# Side-chain recognition between a minibinder and a UspA domain-containing protein

The target is a UspA domain-containing protein from Nitrosocosmicus.

Target sequence: MFSKILVPIDESENAKRAFNYAMYLSKNINGKITLLSVADVPPTVYVQSQKVLDELLEKYSKAREKVFNEYRQLAQKEGIDIKTKVIFGDPGQEIVKFSLKEKFDIIVIGHRGMGQLKKMVIGSVSSTVIRDAKCPVLIVK

Starting minibinder: SNEFEKLAKELAGGGDPDVKYLAQVFIVLAELYTGEKHPKAEIKAMYKELLAEFEANRAEFTGPDKNKKIQEFVLEFIKKQFD

Computed backbone of the complex, before any changes:
């Protein structure tokens, strides 16, 4: 149904601002938020062992719980329940792929992430999402 | 990120493709396993130990599964460092 809201996050302040807008939408249109953390894995190091992949996913997810809990606490104050997801891969591609697979209604994303060059008006992840997403994209500055 | 490639080049130096791969795998997996970036000096110190262990066992890293074996080896090393 309408009101599935995808919020890609990292440690940036832009991601926190994007989440605040997603909470406003959730509260006003009864949307359900999923936070997505994509760990950037270069193609040269793509995991070739399922054992390694499984252990890395478990450990990375546990390490990210502190970050997710900060967002959960903010959402809880507003009476908003959220889901969380961790994916390994290219952030732009994985955000688009996940949004399509899970049929999200909107992506709410910061205009730049951690480590993006200041000279870029929009970061590479956000540019990919704008270009390739099949649902509306809200870019938060 | 570009930062991973720069550090991997610094650690691996020139020449040996398997050592270059080892460095790339180590840097990525250390961050993924712990969920955080590590100070450059700490990474360099751990890498020296990892490389010494790799070279001591280099005969085990052959064949079509070489890169899979390197990944598993690096993961087990990281587990000893952080668990």

Every structure and binding outcome described here is predicted by computation, not measured.

## L29F

The mutation L29F greatly raises predicted affinity. Leu29, on binder helix 2, meets only target Leu56, whereas Phe29 also reaches Val45, Val47 and Val52. The larger ring probably fills a hydrophobic hollow that leucine leaves partly empty. Binder Glu72 loses its hydrogen bond and packing with target Ser49, apparently an affordable price. This variant becomes the parent sequence.

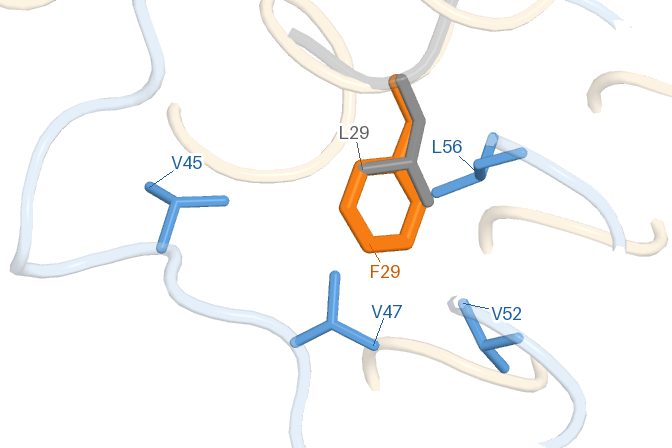
L29F beside target Val45, Val47, Val52 and Leu56, with the old side chain in gray, the new in orange and target residues in blue. The close-ups each come from a single predicted structure, whose polar contacts are dashed; only those that persist from model to model count as bonds in the text.

## E5Y, F29V, E31I and K68Y

Together, E5Y, F29V, E31I and K68Y score far below the parent sequence, and no reliable complex emerges. Valine is probably too small to replace the binder's Phe29 ring, and K68Y alters a side chain resting on target Gln48 and Ser49. Binder Glu5 and Glu31 make little or no contact, but any of the mutations could contribute.

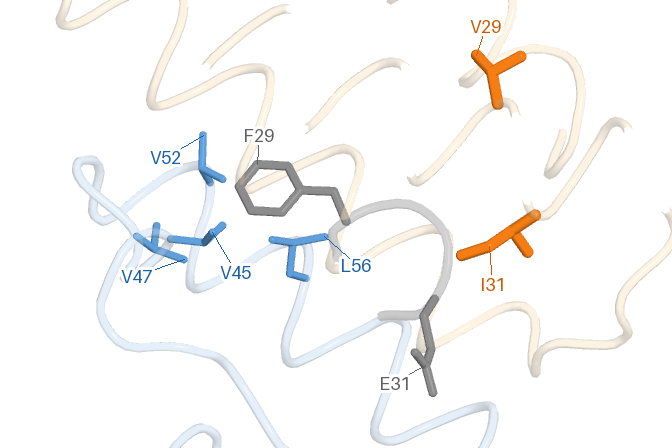
F29V and E31I overlaid on the parent pose, with target Val45, Val47, Val52 and Leu56.

## Q71I

Q71I is predicted to weaken binding severely. In the parent sequence, Gln71 on helix 4 hydrogen-bonds to the backbone of target Tyr46 and Gln48 and lies against Val47 and Gln48. An isoleucine side chain cannot form such bonds, and the variant has no dependable placement, suggesting that the amide anchors this target loop.

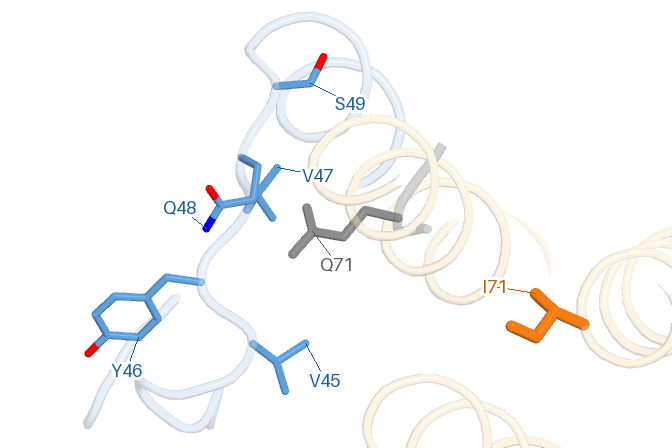
Q71I superimposed on the parent pose, beside target residues Val45 to Ser49.

## V28K, G35Q, L75V and K79F

With V28K, G35Q, L75V and K79F, predicted affinity falls steeply and the binding arrangement becomes uncertain. Binder Lys28 brings charge to a site facing target Val41, Pro42 and Val45. L75V shortens a side chain lying on target Val52, Glu55 and Leu56, K79F removes the salt bridge to Glu55, and G35Q enlarges a peripheral loop residue. Their separate costs are unknown.

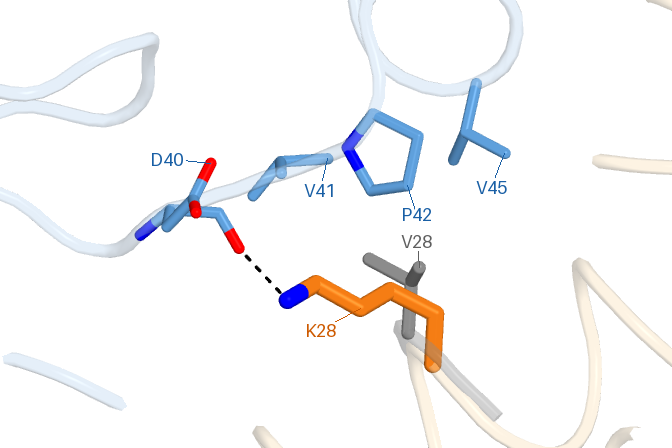
V28K with target Asp40, Val41, Pro42 and Val45.

## E31V

E31V underperforms by a wide margin in silico, giving no trustworthy model of the complex. Glu31 on binder helix 2 only grazes target Tyr60, so contacts do not explain the loss. Valine's weaker preference for helices is one possible cause.

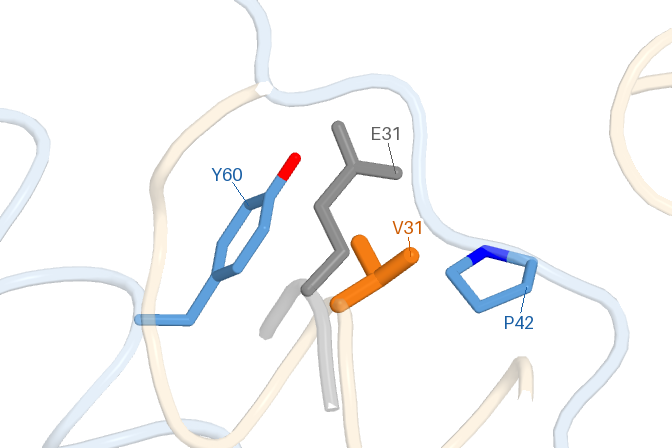
E31V near target Pro42 and Tyr60.

## Y21F

Predicted binding is sharply reduced by Y21F. Tyr21 on binder helix 2 merely brushes target Thr44 and Gln48, yet without its hydroxyl the binder cannot be placed reliably. Such slight contacts do not account for so large an effect.

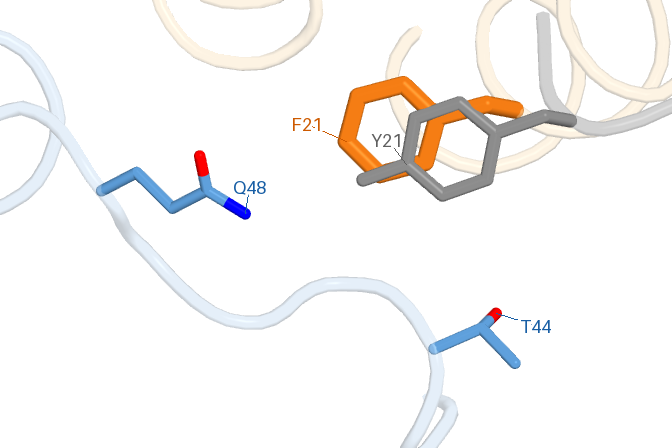
Y21F near target Thr44 and Gln48.

## E5K

The charge reversal E5K scores far below the parent sequence. Neither residue at this helix 1 position contacts the target consistently. Elsewhere, binder Leu32 loses target Phe88 and binder Tyr33 loses target Leu56, while binder Glu72 regains its hydrogen bond to target Ser49. An indirect loosening of hydrophobic packing may be responsible.

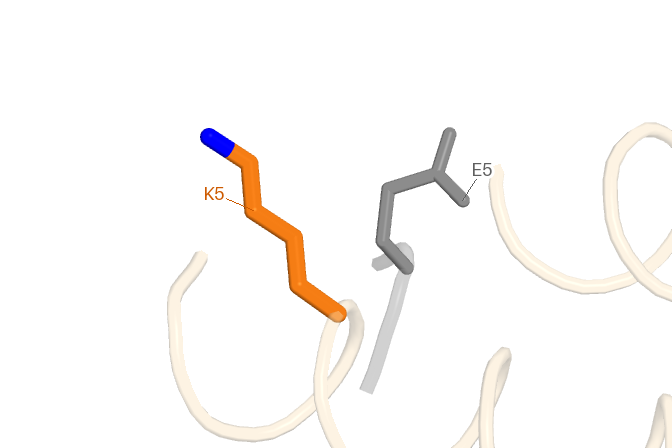
E5K with the parent binder laid onto the new pose and no target residue close enough to draw.

## K69L

Predicted affinity falls heavily with K69L. On binder helix 4, neither lysine nor leucine at this position steadily engages the target. Binder Tyr33 again loses contact with target Leu56, though how the mutation causes this is unclear.

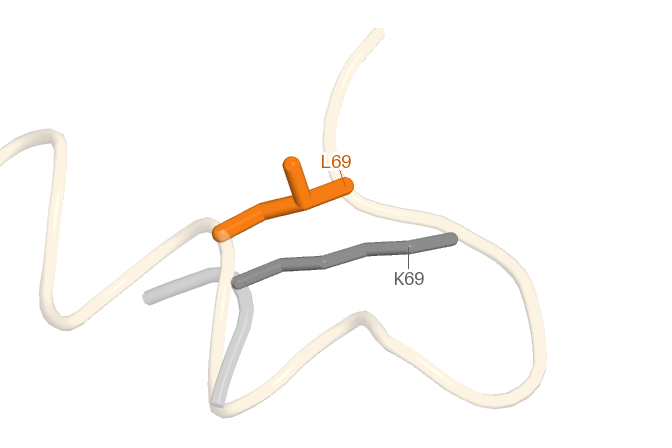
K69L, with no target residue near enough to be shown.

## L32R

L32R is predicted to weaken binding drastically. Leu32 on binder helix 2 sits among target Val41, Leu56, Tyr60 and Phe88, whereas the arginine variant finds no convincing fit. Burying a charged group among these largely nonpolar side chains is likely to be costly.

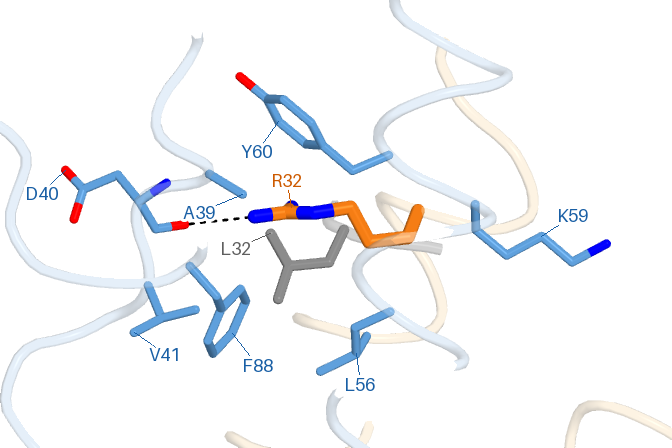
L32R amid target residues including Val41, Leu56, Lys59, Tyr60 and Phe88.

## Q24K, E31P, Y33D and K79A

The variant carrying Q24K, E31P, Y33D and K79A greatly underperforms in silico, and its position on the target is unresolved. Y33D removes a ring resting on target Leu56 and Lys59, K79A deletes the salt bridge to target Glu55, and proline may distort binder helix 2. Q24K adds charge near target Thr44 and Val45. No single cause can be assigned.

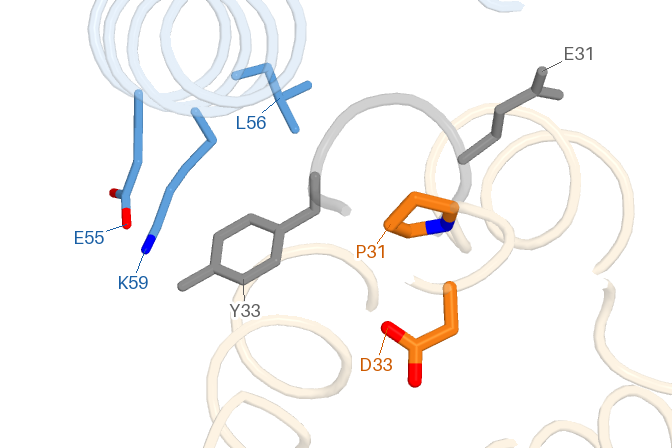
Y33D and E31P overlaid on the parent pose, with target Glu55, Leu56 and Lys59.

## Q24M, V25M, K68I and E72L

Combining Q24M, V25M, K68I and E72L leaves predicted binding much reduced. Binder Met24 loses the glutamine's faint contacts, and residue 25 shifts from target Val45 to Tyr46. On binder helix 4, Ile68 keeps target Gln48 but loses Ser49, while Leu72 settles against target Val52. Extra hydrophobic surface alone is apparently insufficient.

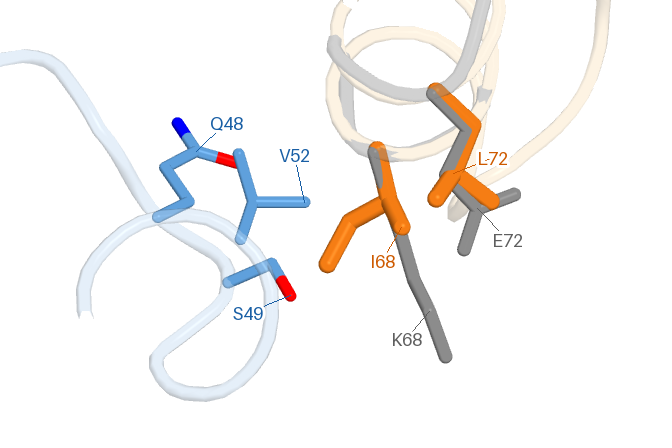
K68I and E72L near target Gln48, Ser49 and Val52, with the parent binder laid onto the new pose.

## S1E, Q24E, V25T and Y47F

Predicted binding is essentially unchanged by S1E, Q24E, V25T and Y47F. Binder Glu24 skims target Thr44 and Val45 as glutamine does, and binder Thr25 retains only a light touch on Val45. Neither Glu1 nor Phe47 of the binder makes steady contact. Close packing at position 25 seems dispensable in this combination, and the parent sequence is retained.

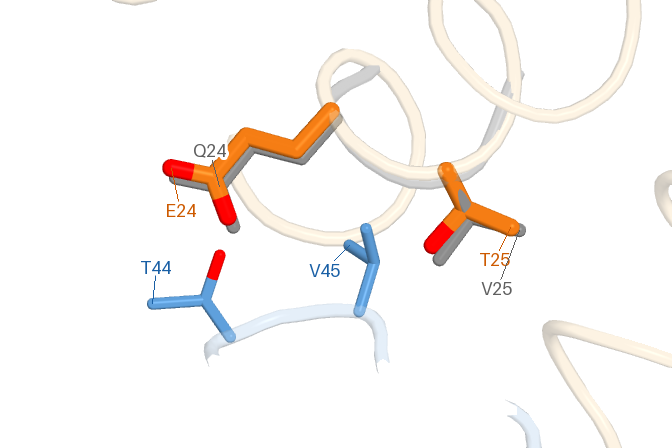
Q24E and V25T beside target Thr44 and Val45.

## Y21T, Q24E, F26L and K37P

The combination of Y21T, Q24E, F26L and K37P outperforms the parent sequence in silico. Binder Glu24 now hydrogen-bonds to target Thr44, while binder Thr21, Leu26 and Pro37 make no lasting target contact. The bond may help, but Q24E does not produce it in the preceding variant, so the accompanying mutations may adjust how helix 2 sits. Tyr21 also proves replaceable here, despite the Y21F result. All four mutations join L29F in the parent sequence.

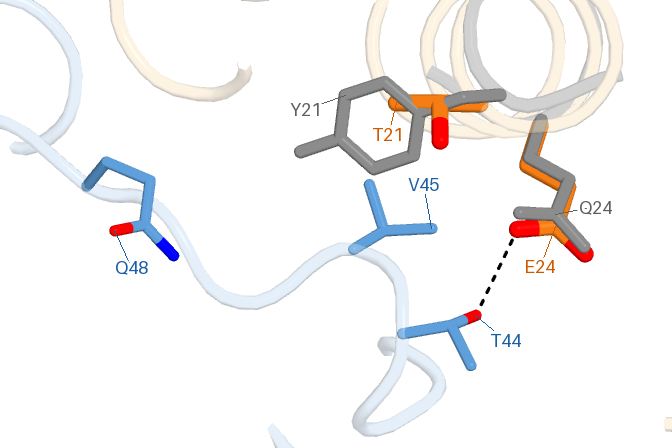
Q24E and Y21T with target Thr44, Val45 and Gln48.

## L32I

L32I scores below the new parent sequence. Isoleucine keeps target Leu56, Tyr60 and Phe88 but loses Val41, suggesting that branching nearer the backbone fits this pocket less well. Binder Glu72 gains a hydrogen bond to target Ser49 and contact with Val52, without making up the difference.

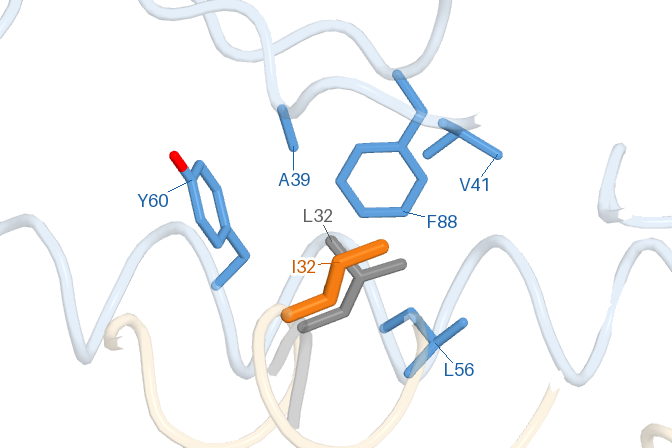
L32I among target Ala39, Val41, Leu56, Tyr60 and Phe88.

## L32F

With L32F, predicted affinity falls sharply. The ring retains target Val41, Tyr60 and Phe88 and reaches Ala39, but gives up Leu56. Binder Glu72 again bonds to target Ser49. The enlargement that suits position 29 seems to be the wrong shape for this pocket.

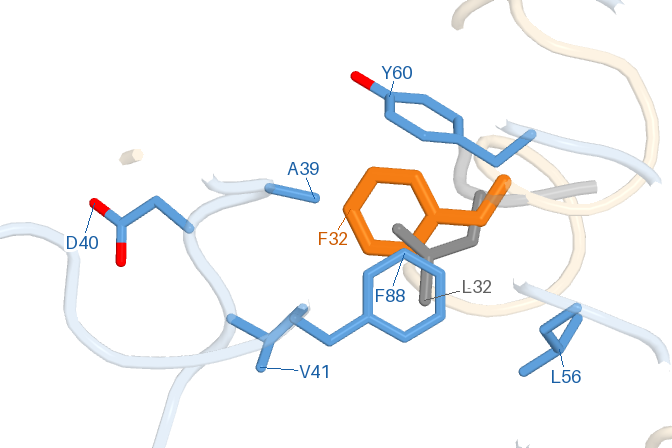
L32F among target Ala39, Asp40, Val41, Leu56, Tyr60 and Phe88.

## E24K, F29Y, K68E and E72R

E24K, F29Y, K68E and E72R are jointly predicted to weaken binding greatly. Binder Lys24 loses the bond to target Thr44, and binder Tyr29 keeps target Val52 and Leu56 but loses Val45 and Val47, perhaps because its hydroxyl suits the hollow poorly. Contacts at binder positions 68 and 72 change little, while Lys79 stops packing against target Glu55. The individual effects remain entangled.

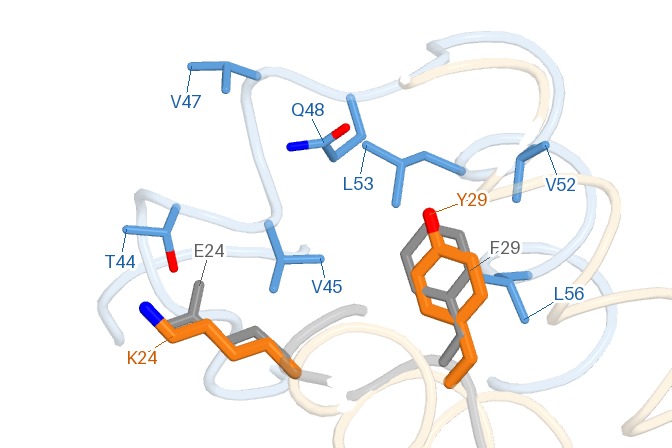
F29Y and E24K with target residues including Thr44, Val45, Val47, Val52 and Leu56.

## E24Y

E24Y underperforms the parent sequence in silico. The hydrogen bond to target Thr44 disappears, leaving binder Tyr24 with a glancing contact on target Val45. This single mutation supports the inference that the bond is useful.

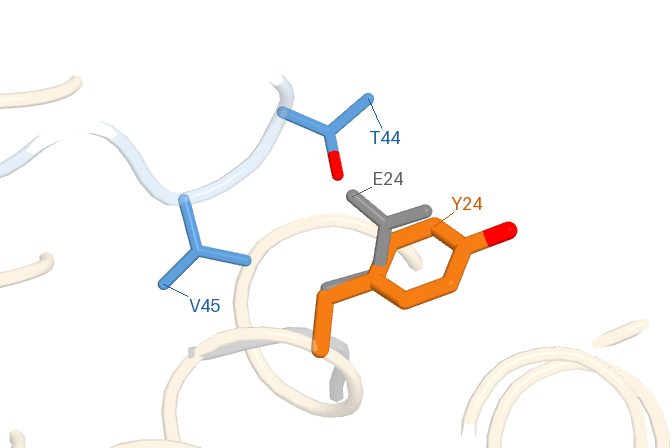
E24Y beside target Thr44 and Val45.

## F4M, E31Q, K68R and L75Q

A variant with F4M, E31Q, K68R and L75Q scores far below the parent sequence and yields no well-defined complex. L75Q puts a polar amide where leucine meets target Val52, Glu55 and Leu56, and F4M removes the ring resting on target Pro42. Either could be costly, as could the mutations facing target Tyr60 and Ser49.

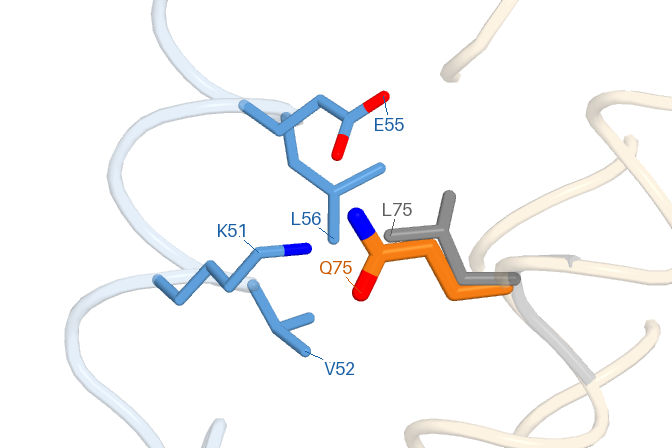
L75Q superimposed on the parent pose, with target Lys51, Val52, Glu55 and Leu56.

## E24Q

E24Q leaves predicted binding about the same. Binder Gln24 hydrogen-bonds to target Thr44 just as glutamate does, so the bond appears to matter more than the charge. Because this mutation restores the starting residue, the earlier gain probably owes more to some combination of Y21T, F26L and K37P. The parent sequence keeps Glu24.

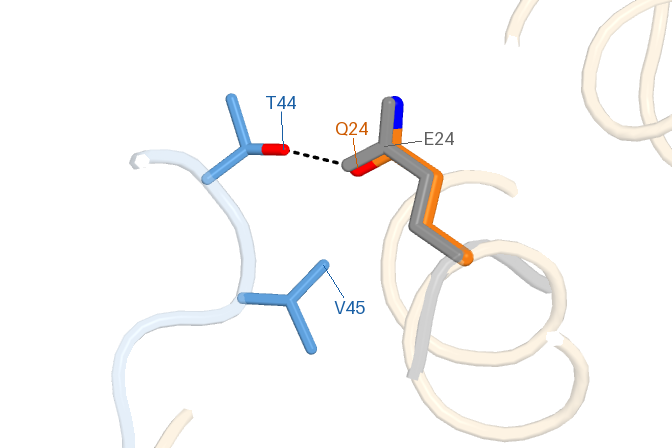
E24Q beside target Thr44 and Val45.

## The final design and the target's preferences

The best design carries Y21T, Q24E, F26L, L29F and K37P. It far outperforms the starting minibinder in silico, and its interface is predicted with confidence.

Final sequence: SNEFEKLAKELAGGGDPDVKTLAEVLIVFAELYTGEPHPKAEIKAMYKELLAEFEANRAEFTGPDKNKKIQEFVLEFIKKQFD

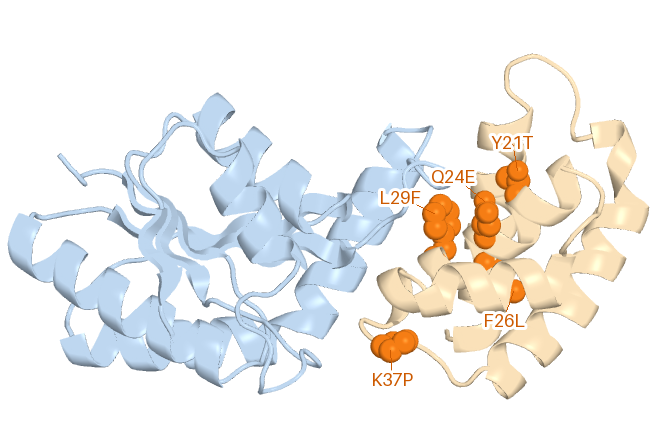
The whole final complex, with the target in pale blue, the binder in pale orange and side chains that differ from the start as orange spheres.

The predictions favor closely fitted hydrophobic side chains on binder helix 2. Position 29 does best with phenylalanine, spanning target Val45, Val47, Val52 and Leu56. Position 32 prefers leucine against target Val41, Leu56, Tyr60 and Phe88, ahead of isoleucine and far ahead of phenylalanine or arginine. Binder Phe4, Val28, Tyr33 and Leu75 extend this nonpolar surface, although none is tested alone.

Around that core, the predictions favor specific polar partners: glutamine at binder position 71 for the backbone of target Tyr46 and Gln48, and glutamate or glutamine at position 24 for target Thr44. Binder Lys79 pairs with target Glu55 and is probably worth keeping. The bond from binder Glu72 to target Ser49 appears expendable.

The predictions argue against adding charge or polarity to the hydrophobic patch, enlarging position 32, or swapping these polar partners for nonpolar residues. They also favor keeping binder Glu5, Glu31 and Lys69, where single mutations greatly reduce predicted binding despite little or no direct contact with the target.